# Fitting a nanobody to the loops and strands of an HNH protein

How do you grip a surface that is partly oily, partly charged and partly bare backbone? Each part calls for different chemistry, and any polar group we bury must be repaid for the water it loses. That is our problem on an HNH endonuclease signature motif containing protein from Escherichia coli.

Here is the target, possibly one domain of that protein: MLTQEELKRVLRYNHETGIFIWIKSVAKRIAVGDVAGNLDPAGYIRIRYKGCLYRAHTLAWLYHYGEFPCMDVDHIDCNKTNNPIANLRLATKHENAT

And here is the starting nanobody: QVQLVESGGGLVQAGGSLRLSCAASERISSSNAMGWFRQAPGKEREFVAAIILRINLTDYADSVKGRFTISRDNNKNTISLQMNSLKPEDTAVYYCAAAERSTLRWSPEYFDHWGQGTQVTVSS

Predicted starting complex, target first:
Amino acid sequence: MLTQEELKRVLRYNHETGIFIWIKSVAKRIAVGDVAGNLDPAGYIRIRYKGCLYRAHTLAWLYHYGEFPCMDVDHIDCNKTNNPIANLRLATKHENAT
Amino acid sequence: QVQLVESGGGLVQAGGSLRLSCAASERISSSNAMGWFRQAPGKEREFVAAIILRINLTDYADSVKGRFTISRDNNKNTISLQMNSLKPEDTAVYYCAAAERSTLRWSPEYFDHWGQGTQVTVSS
């Protein structure tokens, strides 16, 4: 399982901009300093590492808090690519008065 | 060998709008960054706007924030700069540029390919 320690060895996260940058060349096409990630079909940013695809907002949570989130992470401003930690919250299930 | 060609420049009154386009001779990789720079007479070339295509990240010089919008057109070989609320100080030659690597560095030395420029003149 990917740890915060390992994540910090390969990526740098800027908590104000929400952007990950590679600090290690983890694949042939990745150079140190490259902005990490690609848009997925749902409009989220994904980062591939060691054969796994991670959503960038999930990695932001791990990077900042030290553990994977216990539930889905939601964007406060509803912008799926805006990943500063201050824009992220744990998602609640649909608010239901019943 | 990528060649970039700007179009859409011209003369416009202050407060007006122009839309610049930049066409690339080859398909631009989603790994690239694309940008606009400008140079007024006697001044250094300065950053205006950039887009990282892979994640659709845009950034702007403070002097143009809220007035200019960079976007990729449906054609993958073209980016545009919509310039609204133009001021006389926006008068310059505007250059399209491309970087082979997507970094967050917007200085001209980080861009590998340049167009020949298009003149934008804003009259008072």

Every structure and outcome here is computed from modelled complexes, not measured. Numbering runs sequentially along each chain, with no antibody scheme.

At the start, the binder's CDR2 loop lays Ile52, Arg54, Ile55 and Leu57 against the target, while CDR3 contributes Arg101, Ser102 and Leu104. We compare each mutant with the baseline, the best design so far.

## 1. L104D

Provided L104D is present, the binder's predicted hold loosens. Leu104 rests on the target's Ile19, Ile21 and Val35. Aspartate keeps the isoleucines but loses Val35, and the binder's Ser102 trades its backbone hydrogen bond to Val35 for simple packing. A charge is probably costly on this oily patch.

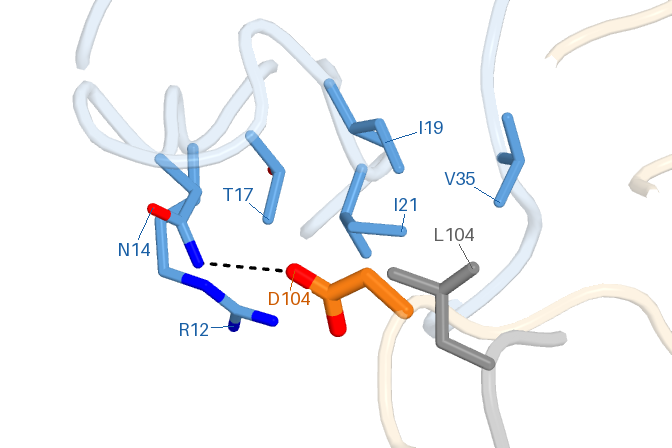
L104D near target Ile19, Ile21 and Val35, with the old side chain gray, the new one orange and target residues blue. Each close-up shows one of several predicted models, with close polar atoms joined by dashes; the text goes by what most predictions agree on, which may be fewer bonds.

## 2. S102M/L104V

Set against the baseline, S102M/L104V is predicted to be far inferior. No reliable bound arrangement emerges, so we have no new contacts to read. Methionine might crowd the backbone pairing with target Val35, or valine might be too short for the patch.

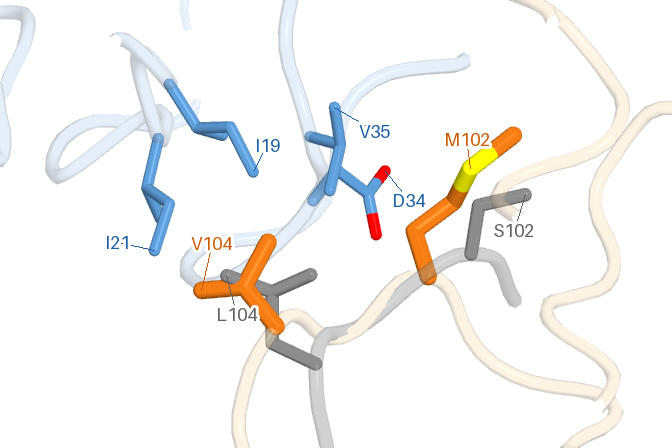
S102M/L104V with target Ile19, Ile21, Asp34 and Val35.

## 3. L104N

Were the binder to take on L104N, we would expect a large loss of binding. The complex cannot be modelled with confidence. Asparagine is about leucine's size but polar, suggesting again that the patch prefers hydrocarbon. Why it fares worse than aspartate is unexplained.

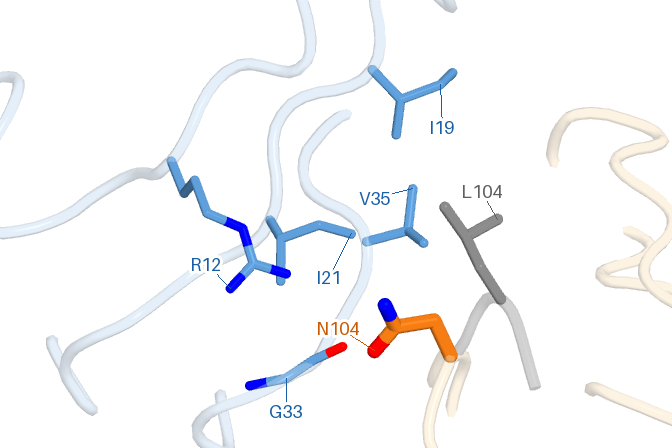
L104N near target Ile19, Ile21 and Val35.

## 4. R54N/T103R

With R54N/T103R, predicted binding improves. Asn54 gives up arginine's packing on target Asn38 but preserves the hydrogen bonds to the backbone of Val35, Gly37 and Leu39. In CDR3, Thr103 only grazes the target, whereas Arg103 lies against Gly33 and forms a salt bridge with Asp34. That charge pair is a plausible source of the gain, though neither change is tested alone. Both enter the baseline.

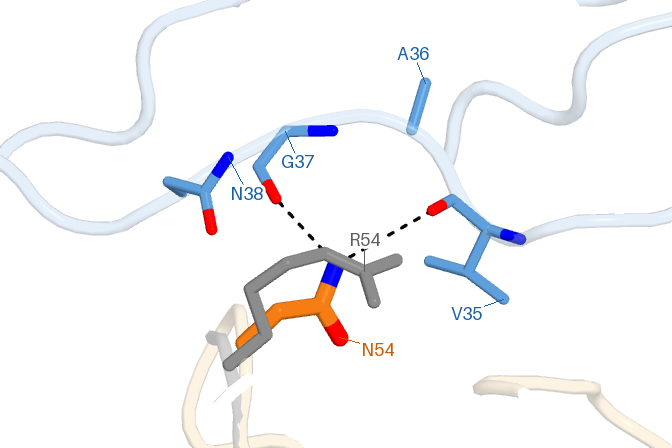
R54N beside target Val35, Ala36, Gly37 and Asn38.

## 5. N54T/L57M/S102I

Give the binder N54T/L57M/S102I, and its predicted grip weakens sharply. There is no trustworthy pose to inspect. Positions 54 and 102 both bond to the target's backbone, where branched side chains may fit awkwardly, but we cannot single out a cause.

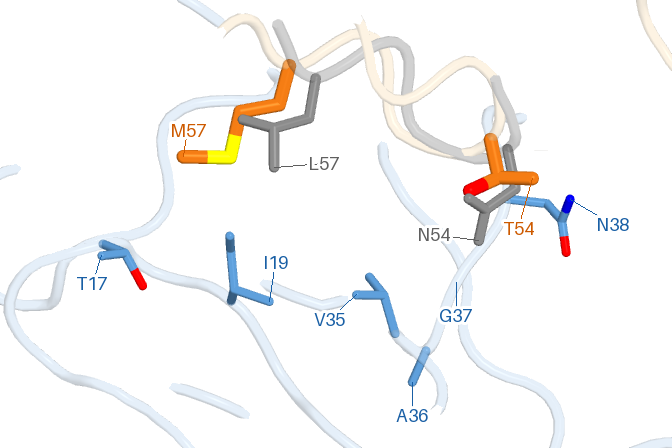
N54T/L57M with target Thr17, Ile19 and Val35 through Asn38.

## 6. L57I

The L57I mutant is computed to be about level with the baseline. Either isomer covers target Ile19, so this position seems indifferent to where the chain branches. The binder's Ile55 picks up Ile19 and Ser102 settles against Val35, without clear benefit. We keep leucine.

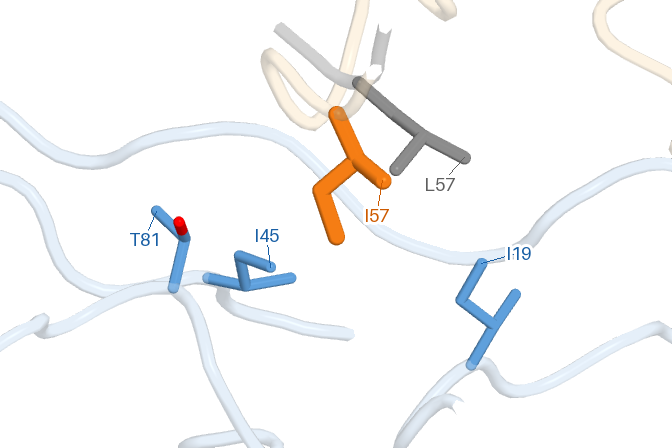
L57I with target Ile19, Ile45 and Thr81.

## 7. R103N/L104F

If the binder adopts R103N/L104F, the prediction is much weaker binding. Asn103 loses the salt bridge to target Asp34 and only brushes Gly33. Phe104 keeps Ile19 but lets go of Val35. The binder's Arg101 and Ser102 also lose their hydrogen bonds to the backbone of Arg29 and Val35, respectively, so the disturbance appears to spread along CDR3.

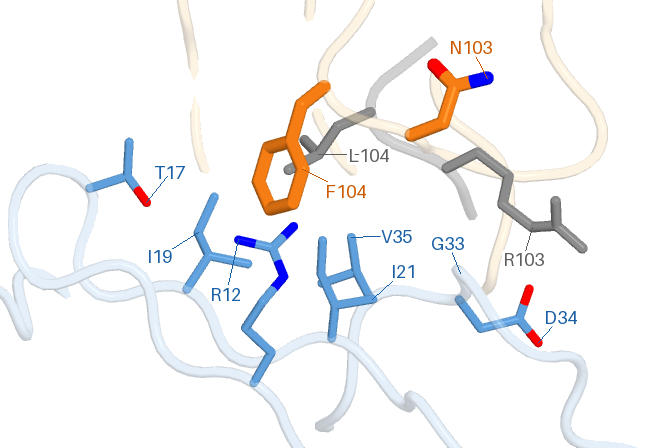
R103N/L104F near target Ile19, Ile21, Gly33, Asp34 and Val35.

## 8. R101Y

As for R101Y, predicted binding suffers badly. In the baseline, Arg101 pairs with target Asp34 and donates a hydrogen bond to the backbone of Arg29. With tyrosine, no dependable pose is found. A neutral ring cannot supply that salt bridge, and this lone change suggests arginine is an anchor.

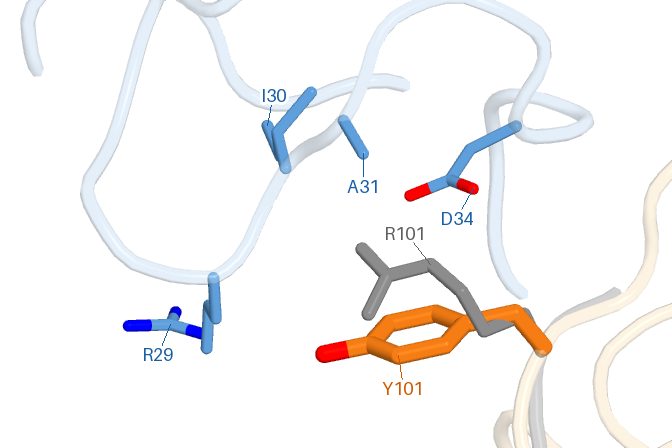
R101Y, laid onto the earlier design's pose, with target Arg29, Ile30, Ala31 and Asp34.

## 9. I28T/L57W/S107K

With I28T/L57W/S107K in place, the modelled hold tightens. Tryptophan's broad ring covers target Thr17 as well as the Ile19 that leucine reaches, and Ser102 gains packing on Val35. Positions 28, in CDR1, and 107, in CDR3, make no lasting target contact before or after. The ring is the visible candidate, but its share is not isolated. We carry all three changes forward.

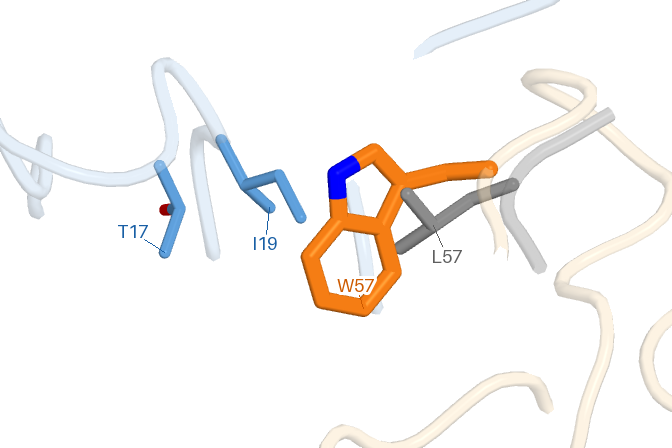
L57W beside target Thr17 and Ile19.

## 10. R101K/S102Q/R103D

Compared with the baseline, R101K/S102Q/R103D comes out inferior in prediction. Lys101 still pairs with target Asp34 but misses the Arg29 backbone. Gln102 loses the backbone bond to Val35, and Asp103 disengages, perhaps repelled by Asp34. The binder's Leu104 also slips off Ile21 and Val35. A new hydrogen bond from Trp57 to the Thr17 backbone does not compensate.

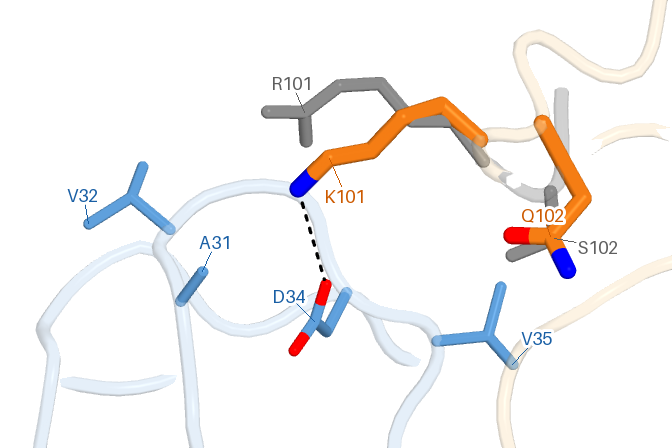
R101K/S102Q with target Ala31, Val32, Asp34 and Val35, the old binder laid onto the new pose.

## 11. W57F/R101S

Were we to introduce W57F/R101S, the computed result would be a steep loss of binding. Phe57 retains target Ile19 but not Thr17. Ser101 hardly reaches Asp34, forfeiting the salt bridge and the bond to Arg29, while Ser102 stops packing on Val35. Given R101Y, the missing arginine is the likelier cause.

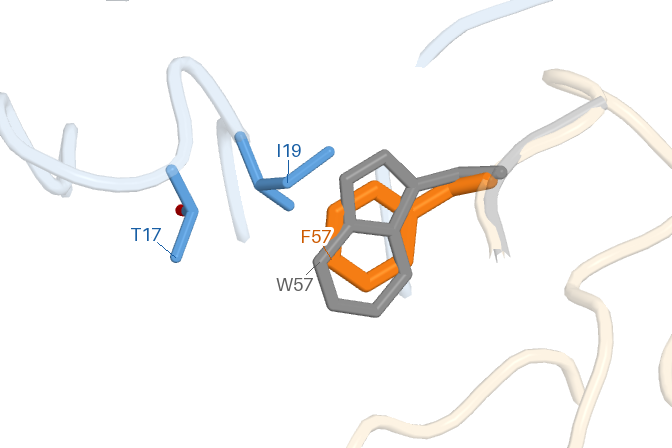
W57F beside target Thr17 and Ile19.

## 12. N54T/R101K/R103Y

On the matter of N54T/R101K/R103Y, predicted binding suffers greatly. Thr54 keeps the backbone pairing with target Leu39 but drops the bond to Gly37. Lys101 leaves Arg29 and merely skims Asp34, while Tyr103 lies on Gly33 and Asp34 with no charge to offer. Asp34 is left without a salt bridge, and packing seems a poor substitute.

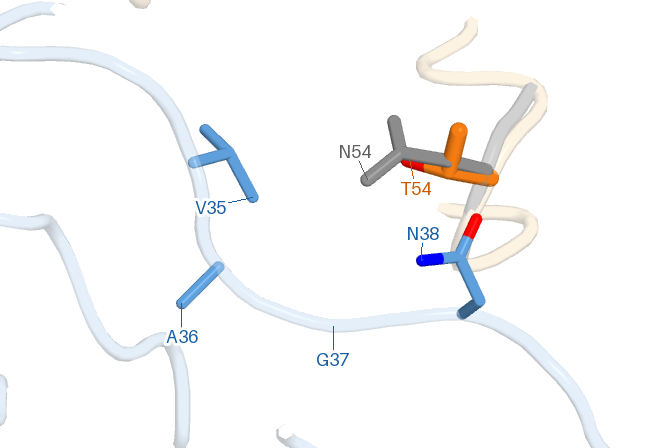
N54T beside target Val35, Ala36, Gly37 and Asn38.

## 13. W57Y

Provided W57Y is the only change, the predicted grip stays much the same. Tyrosine covers target Ile19 and gives up Thr17. So the Thr17 contact looks dispensable, which cautions us against crediting it for the gain in mutant 9. Tryptophan stays.

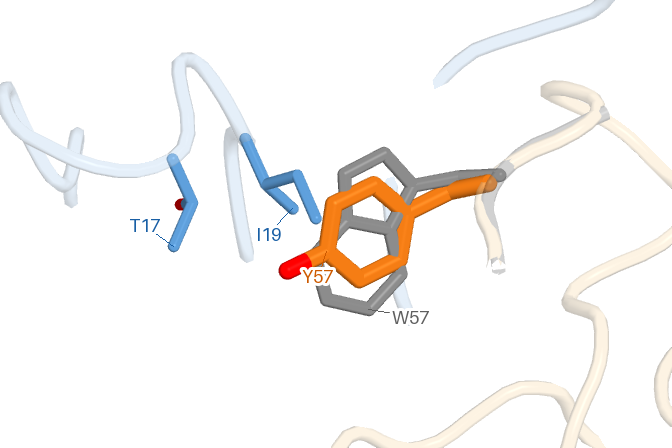
W57Y beside target Thr17 and Ile19.

## 14. I52L

Set against the baseline, I52L is predicted to be superior. Both isomers lean on target Val35, and the only other difference is that Ser102 no longer packs there. Leucine's shape may fit more comfortably, but the contacts do not explain the gain. Leu52 joins the baseline.

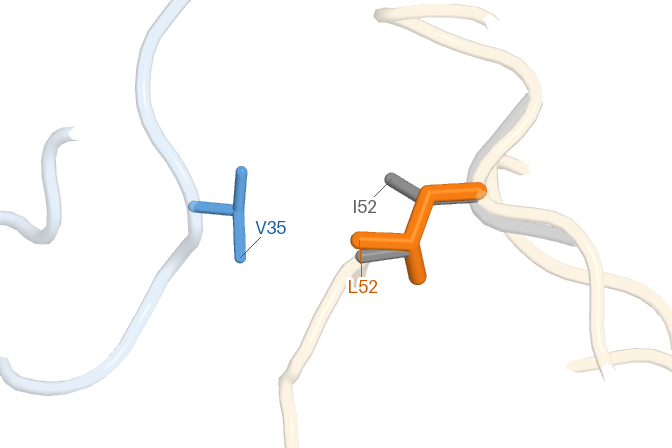
I52L beside target Val35.

## 15. W57Y/R105D

Should the binder take on W57Y/R105D, we would expect essentially no change in binding. Tyr57 again keeps target Ile19 and releases Thr17. Position 105 in CDR3 has no stable target contact either way, which probably explains why reversing its charge is tolerated. The baseline stands.

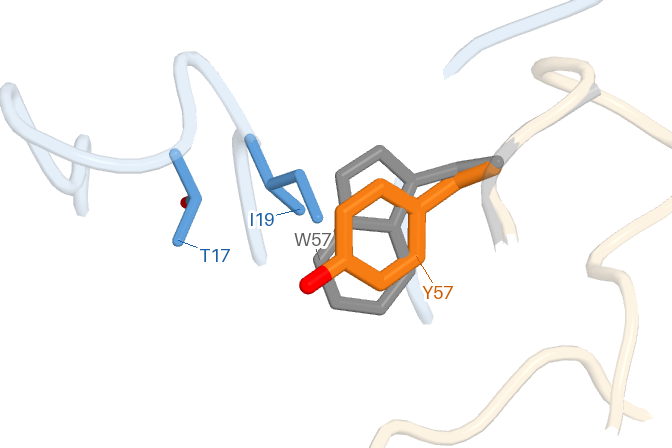
W57Y with target Thr17 and Ile19.

## 16. N54K/L104Y

With N54K/L104Y, modelled binding falls a long way. Lys54 keeps the backbone pairing with target Leu39 but loses the bonds to Val35 and Gly37. Tyr104 abandons Ile19, Ile21 and Val35 for Thr17, and the binder's Ile55 comes off Ile19 and Val35. Both the polar and the oily contacts erode, so either change could be responsible.

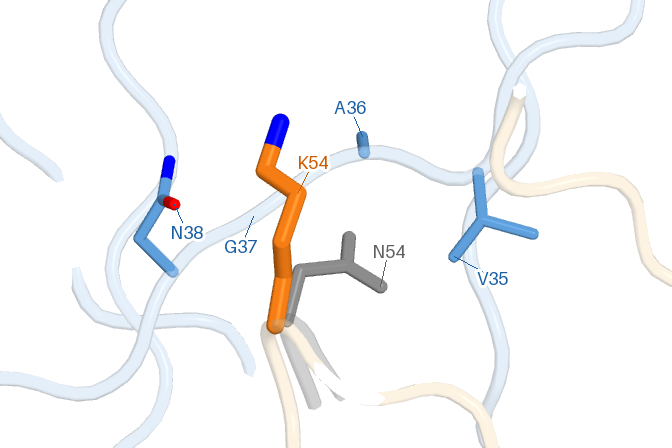
N54K beside target Val35, Ala36, Gly37 and Asn38.

## What this target asks of a binder

The best design is mutant 14, carrying I28T/I52L/R54N/L57W/T103R/S107K. Its interface is confidently modelled, and its predicted binding is far better than at the start.

Here is its sequence: QVQLVESGGGLVQAGGSLRLSCAASERTSSSNAMGWFRQAPGKEREFVAAILLNINWTDYADSVKGRFTISRDNNKNTISLQMNSLKPEDTAVYYCAAAERSRLRWKPEYFDHWGQGTQVTVSS

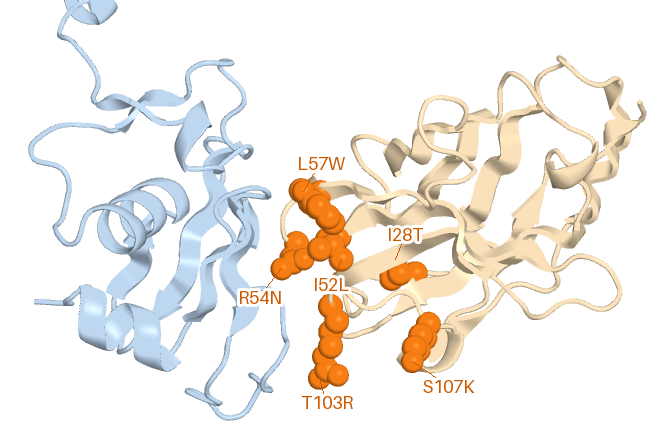
The whole final complex, target pale blue and binder pale orange, with side chains that differ from the start as orange spheres.

The predictions favor hydrocarbon over the target's Ile19, Ile21 and Val35, supplied by the binder's Leu52, Ile55 and Leu104. Position 57 is more forgiving, with tryptophan and tyrosine serving about equally over Ile19.

They favor arginines at binder positions 101 and 103 around the target's Asp34, with Arg101 also reaching the Arg29 backbone. Along the exposed backbone of Val35, Gly37 and Leu39, they favor the binder's compact, polar Asn54 and Ser102, though the evidence for these and for Arg103 comes from combined changes.

By the same predictions, avoid polar side chains at 104 and the loss of arginine at 101. Be wary, too, of rings at 104, larger residues at 102, threonine or lysine at 54, and an acid next to the target's Asp34.